Antibody Fv design against a carrier domain-containing protein

An isoleucine in a surface loop marks this site, offering its backbone for hydrogen bonds with the antibody's CDR-L3. It belongs to the target, a carrier domain-containing protein from Pseudomonadota. All structures and binding outcomes here are computational estimates, and none has been measured.

Target sequence: MTDAELSDLVARSLYAVAPDVEGEPIDPNKSFRAQFEIDSMDFLNFVIGLHKATGVEILEQDYPDLQTLSGAVAFLRQRLP

Starting Fv: VH: QVQLQESGPGLVKPSETLSLTCTVSGFSVANNWGHWVRQAPGKGLEWLGVIDGGGFTFYNTPFTSRLTISVDTSKNQFSLKLSSVTAADTAVYYCARFPGRRPAHWGQGTLVTVSS VL: EIVLTQSPDFQSVTPKEKVTITCRASQSVLRALHWYQQKPDQSPKLLIKHTSTLDSGIPSRFSGSGSGTDFTLTINSLEAEDAATYYCQQSLIYPLTFGQGTKLEIK

Predicted starting complex, target first:
Amino acid sequence: MTDAELSDLVARSLYAVAPDVEGEPIDPNKSFRAQFEIDSMDFLNFVIGLHKATGVEILEQDYPDLQTLSGAVAFLRQRLP
Amino acid sequence: QVQLQESGPGLVKPSETLSLTCTVSGFSVANNWGHWVRQAPGKGLEWLGVIDGGGFTFYNTPFTSRLTISVDTSKNQFSLKLSSVTAADTAVYYCARFPGRRPAHWGQGTLVTVSS
Amino acid sequence: EIVLTQSPDFQSVTPKEKVTITCRASQSVLRALHWYQQKPDQSPKLLIKHTSTLDSGIPSRFSGSGSGTDFTLTINSLEAEDAATYYCQQSLIYPLTFGQGTKLEIK
Repeated sequence: MTDAELSDLVARSLYAVAPDVEGEPIDPNKSFRAQFEIDSMDFLNFVIGLHKATGVEILEQDYPDLQTLSGAVAFLRQRLP
Repeated sequence: QVQLQESGPGLVKPSETLSLTCTVSGFSVANNWGHWVRQAPGKGLEWLGVIDGGGFTFYNTPFTSRLTISVDTSKNQFSLKLSSVTAADTAVYYCARFPGRRPAHWGQGTLVTVSS
Repeated sequence: EIVLTQSPDFQSVTPKEKVTITCRASQSVLRALHWYQQKPDQSPKLLIKHTSTLDSGIPSRFSGSGSGTDFTLTINSLEAEDAATYYCQQSLIYPLTFGQGTKLEIK
């Protein structure tokens, strides 16, 4: 998948768990929690959504890489063909 | 009855700092995002950046070294400073609230000319 | 950065015709695509938000459609007052970007 396709997937996964942030622009380099009001459960469900959409195994040690749009795209790109 | 109004000097000398203020009525800048957009004569719209009531900003990439956007919640204003200006910075400058959870509104715009 | 490319750049149109303007994004913006009208010496005016939602007070002859990367603004039965420049704008990811504009003139 291209970076553009991954960016779309990550954004859609975020909106699936936090629909009230849809309509607000995303800073790709700022953590989701710093720019939006999302809680730990929303973040966990976001990670689960990424796993369901991609099949990529995501461990708790990987969570820091998934805090930003750009981080999530880079993480997934490294683990997809 | 929402209104945004740009104000500031219409003429700025090259290498100096362009400074504008957006005065807002009908909503609080503390709970909203304030955007700056410019339009050079005969050209398209160019997004400059945004600020929220907490002072968090995002600047468009070409402007990251020259642009400062600030907010004054006590005066219900947000402001733009653009340093080291050239003739290429001559434009109509707009302040705006963009569509989102709240309705969009634009100021009427103010022309800033960069000339000796 | 997401580049928005509008087509056409310019169109000369006859009143009562149907007019279609397109906006193509360099990557998906989902439905975070808005349309503005700008008349000479005026600020931009929001027409359509979030792909297809008419803004308050906008005539029903305006409509928007699309998703992802391909978007369309349609003016059914053009009126003389619709002569203006039209811009698309994405709000999915910073930095926010505008299309280059489409100028409509009356024949």

Numbering is sequential along each chain and follows no antibody scheme. Binder residues are marked heavy or light, and the rest are the target's. At the start, light Leu92 and light Tyr94 pair backbone to backbone with that isoleucine, Ile26, while CDR-L1 lies along the helix bearing Ala4, Asp8, Arg12 and Tyr15. Each mutant is made from, and compared with, the best design so far, called the baseline.

1. Tyrosine goes in place of light Gln27, and predicted binding is impaired. The glutamine, in CDR-L1, rests against the target's Ala4. The tyrosine cannot be placed with confidence, so a poor fit of its ring against the helix is only a guess.

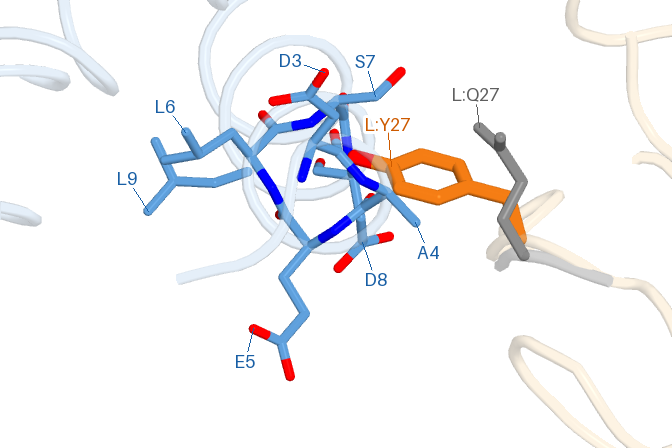
Tyrosine (orange) in place of light Gln27 (gray), overlaid on the earlier design's pose, with target residues Asp3 to Leu9 in blue. Each close-up shows one of several predicted models, with close polar atoms joined by dashes; a bond that most other predictions lack is treated as absent in the text.

2. With lysine in place of heavy Trp33, the Fv is expected to bind much more avidly. The tryptophan in CDR-H1 only grazes the target's Glu24, whereas lysine forms a salt bridge with it. A slender, positive side chain probably suits this acidic neighbour better than a bulky ring does. This mutant becomes the baseline.

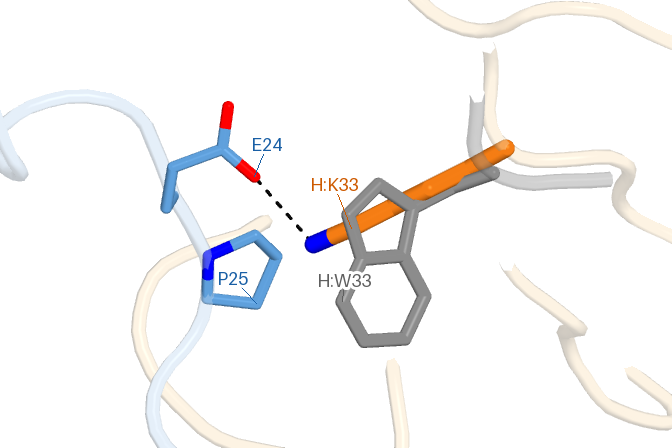
Lysine in place of heavy Trp33, with target Glu24 and Pro25.

3. The mutant with arginine in place of heavy Phe58 falls far below the baseline in computed binding. The phenylalanine in CDR-H2 lies against the target's Asp27, and arginine keeps that contact while adding a salt bridge. The contacts do not explain the loss, though stripping water from the charged groups may cost more than their pairing returns.

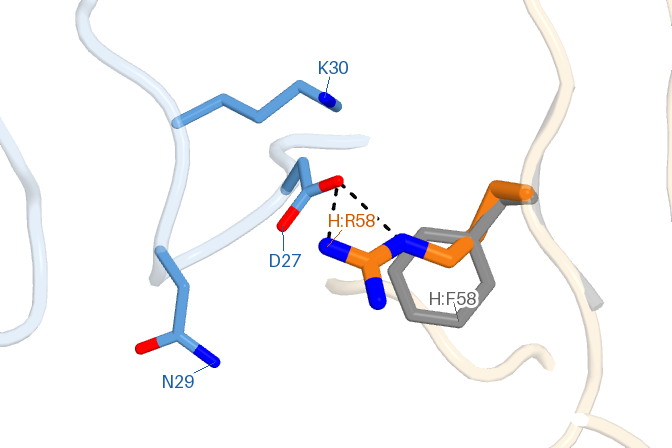
Arginine in place of heavy Phe58, with target Asp27, Asn29 and Lys30.

4. The Fv takes glycine in place of light Ser91, and a predicted gain in binding follows. Either residue at this CDR-L3 position only brushes Glu24 and Pro25. The new contacts arise elsewhere: heavy Arg101 meets Glu24 and hydrogen-bonds to it through its own backbone, and light His50 reaches Gly23. Removing the side chain may let nearby loops settle closer. The glycine is carried forward.

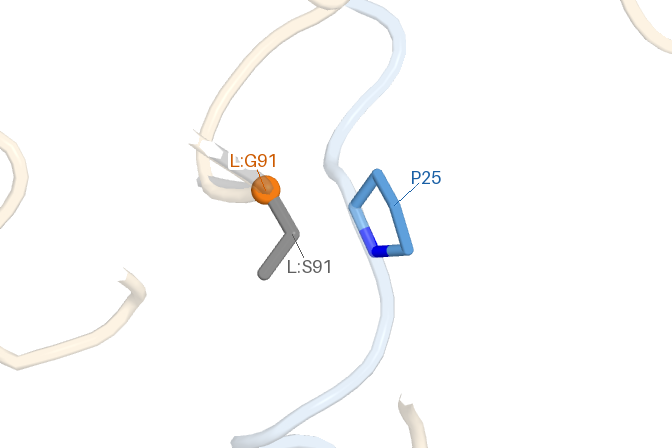
Glycine in place of light Ser91, with target Pro25.

5. In modelled binding, the mutant with glycine in place of heavy Asp52 is weakened. The aspartate in CDR-H2 has a marginal contact with the target's Lys30, which glycine lacks. Heavy Phe56 now meets Asp27, but heavy Arg101 stops packing against Glu24 and light His50 leaves Gly23. In this baseline, the aspartate may help position the surrounding loops.

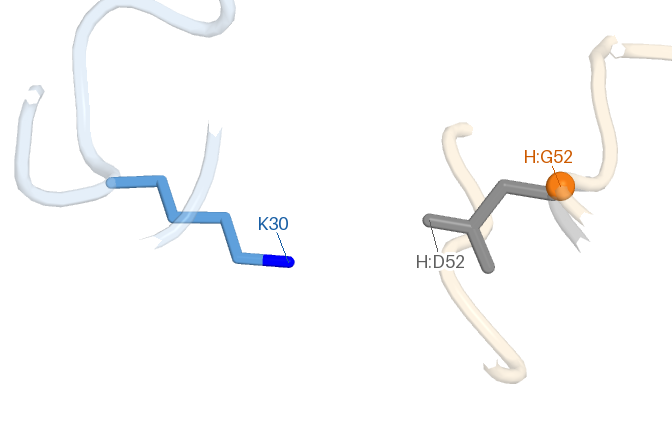
Glycine in place of heavy Asp52, with target Lys30.

6. With leucine in place of heavy Phe58, the Fv is predicted to bind about as before. Leucine rests on Asp27 as the ring does, which suggests that a nonpolar side chain suffices here without being aromatic. The baseline keeps phenylalanine.

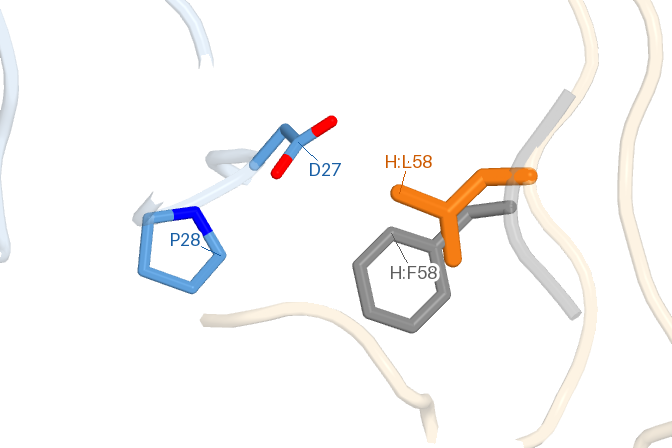
Leucine in place of heavy Phe58, with target Asp27 and Pro28.

7. The mutant with phenylalanine in place of light Leu96 greatly underperforms the baseline in predicted binding. Both side chains reach from CDR-L3 to Pro25. However, heavy Lys33 loses its salt bridge to Glu24, light Tyr94 no longer packs against Ile26, and heavy Phe58 shifts from Asp27 to Pro28. The larger ring seems to wedge the target's loop out of position.

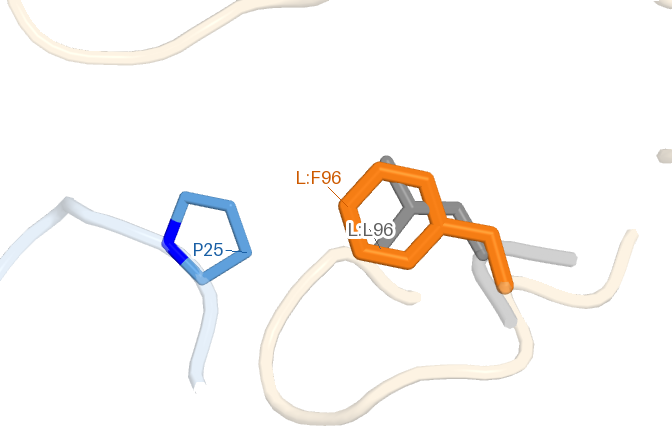
Phenylalanine in place of light Leu96, with target Pro25.

8. The Fv takes tyrosine in place of heavy Pro99, threonine in place of light Gln27, isoleucine in place of light Leu30 and tryptophan in place of light Tyr94. The computed result is a large loss of binding. The tryptophan preserves the contacts with Pro25, Ile26 and Asp27, but the threonine scarcely reaches Ala4, and the isoleucine trades Ala11 and Tyr15 for Asp8. In CDR-H3, heavy Tyr99 lacks the proline's faint touch on Gly23, and heavy Arg101 releases Glu24. Light His50 also leaves Gly23. No single mutation can be blamed.

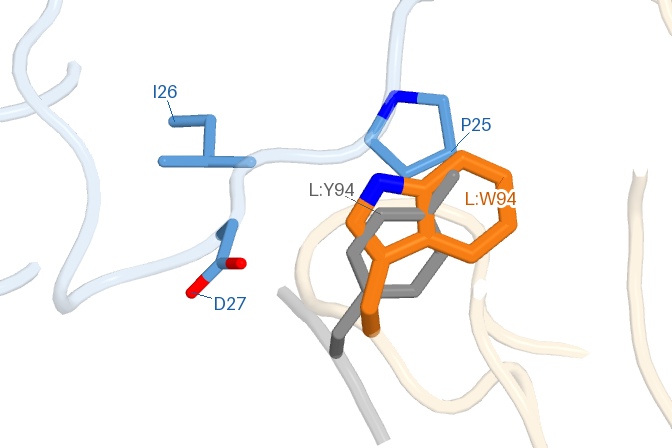
Tryptophan in place of light Tyr94, with target Pro25, Ile26 and Asp27.

9. Asparagine goes in place of light Gln27, and modelled binding is impaired. The shorter amide still lies against Ala4, so the contacts offer no clear cause. Glutamine's particular reach and flexibility may fit better beside the helix.

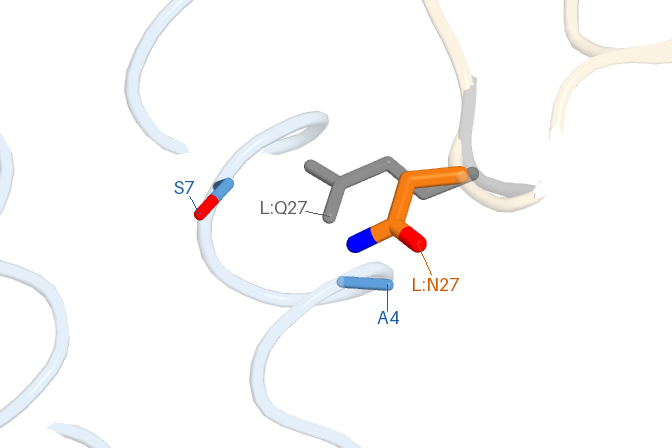
Asparagine in place of light Gln27, with target Ala4 and Ser7.

10. With serine in place of heavy Asp52, the Fv is expected to bind less avidly. The faint contact with Lys30 disappears, heavy Arg101 loses both its packing and its hydrogen bond with Glu24, and light His50 parts from Gly23. As with glycine, the effect looks indirect, passing through other contacts in this baseline.

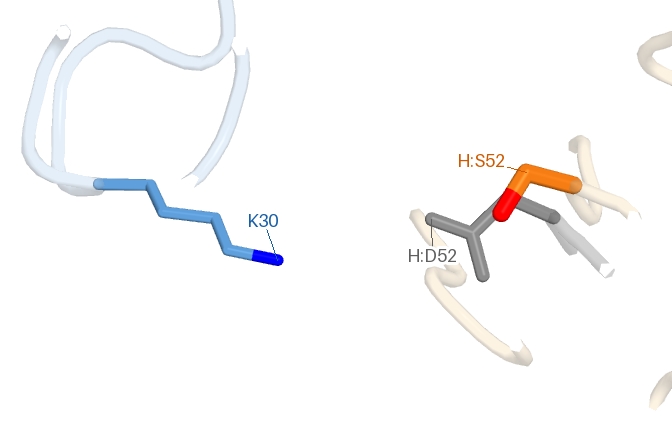
Serine in place of heavy Asp52, with target Lys30.

11. This mutant has serine in place of heavy Phe56, asparagine in place of heavy Arg101, alanine in place of light Thr51 and phenylalanine in place of light Leu92. Its predicted binding outperforms the baseline. Heavy Ser56 hydrogen-bonds to Lys30, which the old ring only skims. Heavy Asn101 keeps arginine's contacts with Glu24 and adds side-chain hydrogen bonds to that residue and to the backbone of Asp20. Light Phe92 packs against Ala11 instead of Tyr15 while still pairing with Ile26, and light Ala51, like the threonine, makes no lasting contact. Elsewhere, light Leu30 gains Asp8 and light His50 loses Gly23. Short polar side chains plausibly suit this charged surface, but no mutation is tested alone. All four enter the baseline.

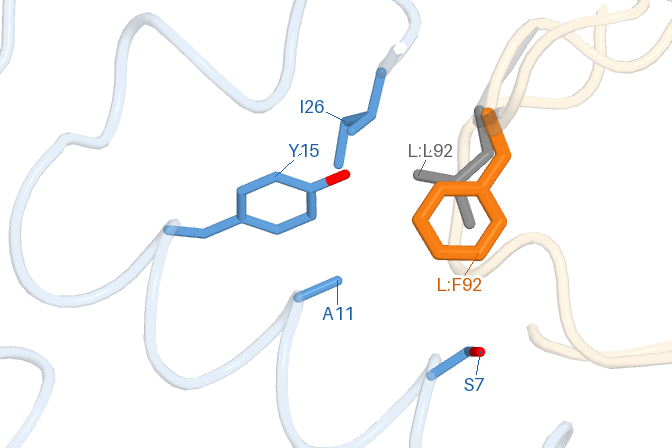
Phenylalanine in place of light Leu92, with target Ser7, Ala11, Tyr15 and Ile26.

12. The Fv takes lysine in place of light Arg31, with no net effect on computed binding. Neither side chain at this CDR-L1 position holds a contact with the target, and the charge is conserved, which probably explains the tolerance. Arginine stays.

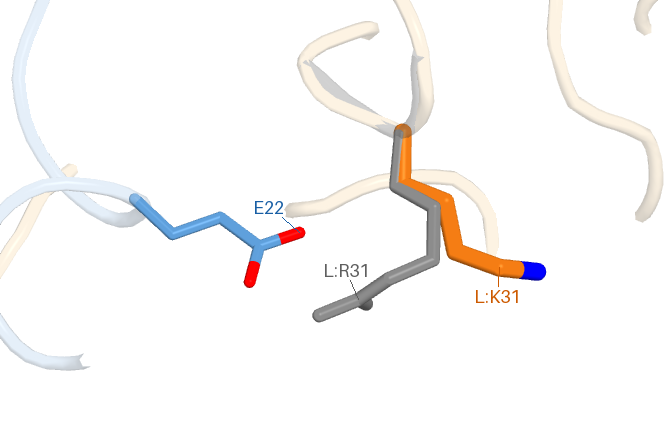
Lysine in place of light Arg31, with target Glu22.

13. Serine goes in place of heavy Asp52 again, now on the newer baseline, and predicted binding is essentially unchanged. Neither residue steadily touches the target here. The mutations of mutant 11 appear to have removed the dependence on aspartate, so the cost of a mutation can vary with its surroundings. The baseline keeps aspartate.

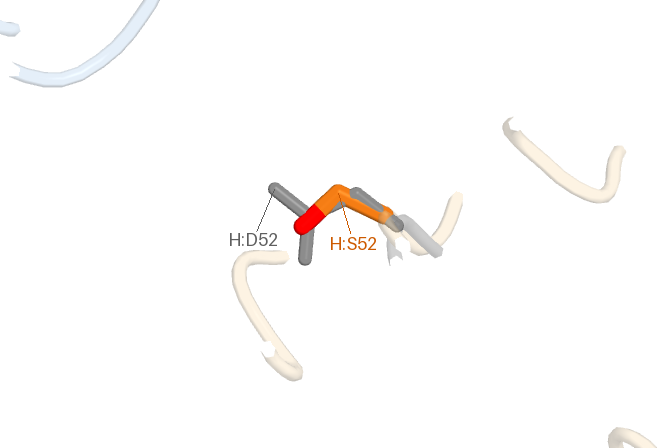
Serine in place of heavy Asp52, with no target residue near enough to be drawn.

14. With histidine in place of heavy Lys33, arginine in place of heavy Asn101, lysine in place of light Arg31 and glutamate in place of light Asp55, the Fv is expected to bind much as before. The salt bridge to Glu24 goes, as do asparagine's side-chain hydrogen bonds. Heavy Arg101 keeps the backbone bond to Glu24 and leans on Asp20, while light His50 regains Gly23. Neither mutated light position engages the target. The gains may offset the losses, and the salt bridge is apparently dispensable in this combination. The baseline stands.

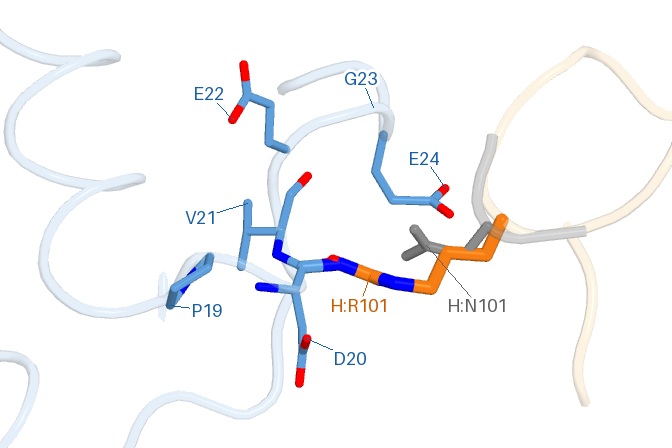
Arginine in place of heavy Asn101, with target residues Pro19 to Glu24.

15. This mutant has arginine in place of heavy Gly100, tyrosine in place of light Leu30, leucine in place of light Gly91 and methionine in place of light Leu96. Its modelled binding trails the baseline by a wide margin. Heavy Arg100 spreads over Asp20, Gly23 and Glu24 and bonds to the Asp20 backbone, whereas glycine hardly meets the target. Light Tyr30 adds hydrogen bonds to Asp8, light Leu91 remains marginal, and light Met96 stays on Pro25. Heavy Phe58 and light Phe92 also gain packing, but heavy Asn101 loses all its hydrogen bonds to Asp20 and Glu24. The added bulk may displace it, though the individual effects cannot be separated.

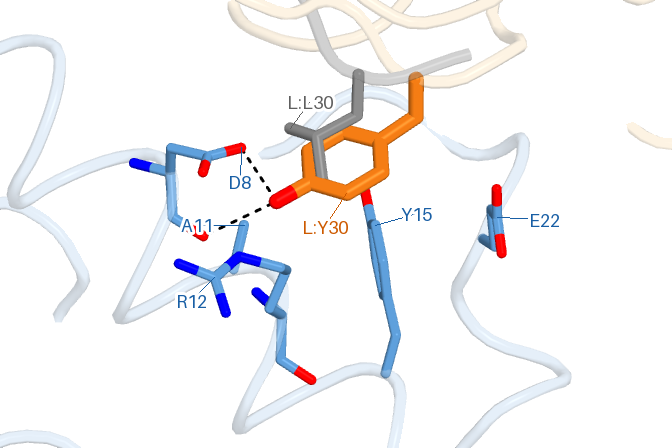
Tyrosine in place of light Leu30, with target Asp8, Ala11, Arg12, Tyr15 and Glu22.

The best design overall is mutant 11, which has a confidently modelled interface and is predicted to bind far better than the start. It differs from the start by heavy Lys33, Ser56 and Asn101, and by light Ala51, Gly91 and Phe92.

Final Fv: VH: QVQLQESGPGLVKPSETLSLTCTVSGFSVANNKGHWVRQAPGKGLEWLGVIDGGGSTFYNTPFTSRLTISVDTSKNQFSLKLSSVTAADTAVYYCARFPGNRPAHWGQGTLVTVSS VL: EIVLTQSPDFQSVTPKEKVTITCRASQSVLRALHWYQQKPDQSPKLLIKHASTLDSGIPSRFSGSGSGTDFTLTINSLEAEDAATYYCQQGFIYPLTFGQGTKLEIK

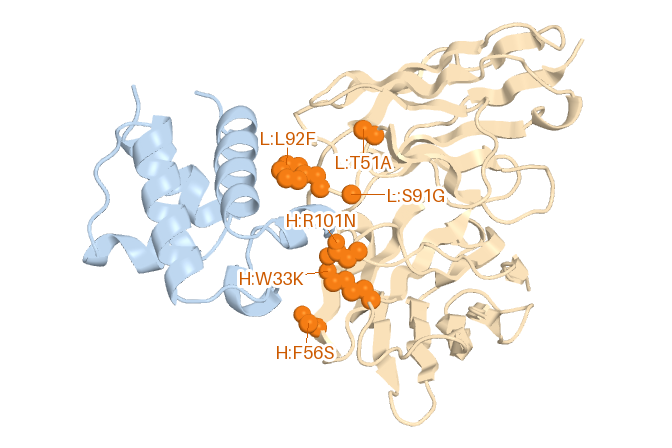
The whole final complex, with the target in pale blue, the binder in pale orange and side chains that differ from the start as orange spheres.

The predictions favor a binder that fits closely around the target's loop from Glu24 to Lys30. Light Phe92 and light Tyr94 pair with the Ile26 backbone, and light Ile93 covers Pro28 and Leu69. Beside Pro25, the preferred residues are glycine at light 91 and leucine at light 96. Along the helix, the favored design keeps glutamine at light 27 against Ala4, serine at light 28 bonded to Asp8, and leucine at light 30 across Arg12 and Tyr15.

On the heavy chain, the predictions favor lysine over tryptophan at position 33, facing Glu24, and a nonpolar phenylalanine or leucine at 58. Small hydrogen-bonding residues at heavy 56 and 101 are supported only as part of a group. The changes to avoid are phenylalanine at light 96, arginine at heavy 58 despite its salt bridge, and replacement of light Gln27. Heavy Asp52 is best kept unless the mutations of mutant 11 are present. Added bulk calls for caution even where it creates contacts, since it repeatedly coincides with lost bonds to Glu24 and much weaker predicted binding.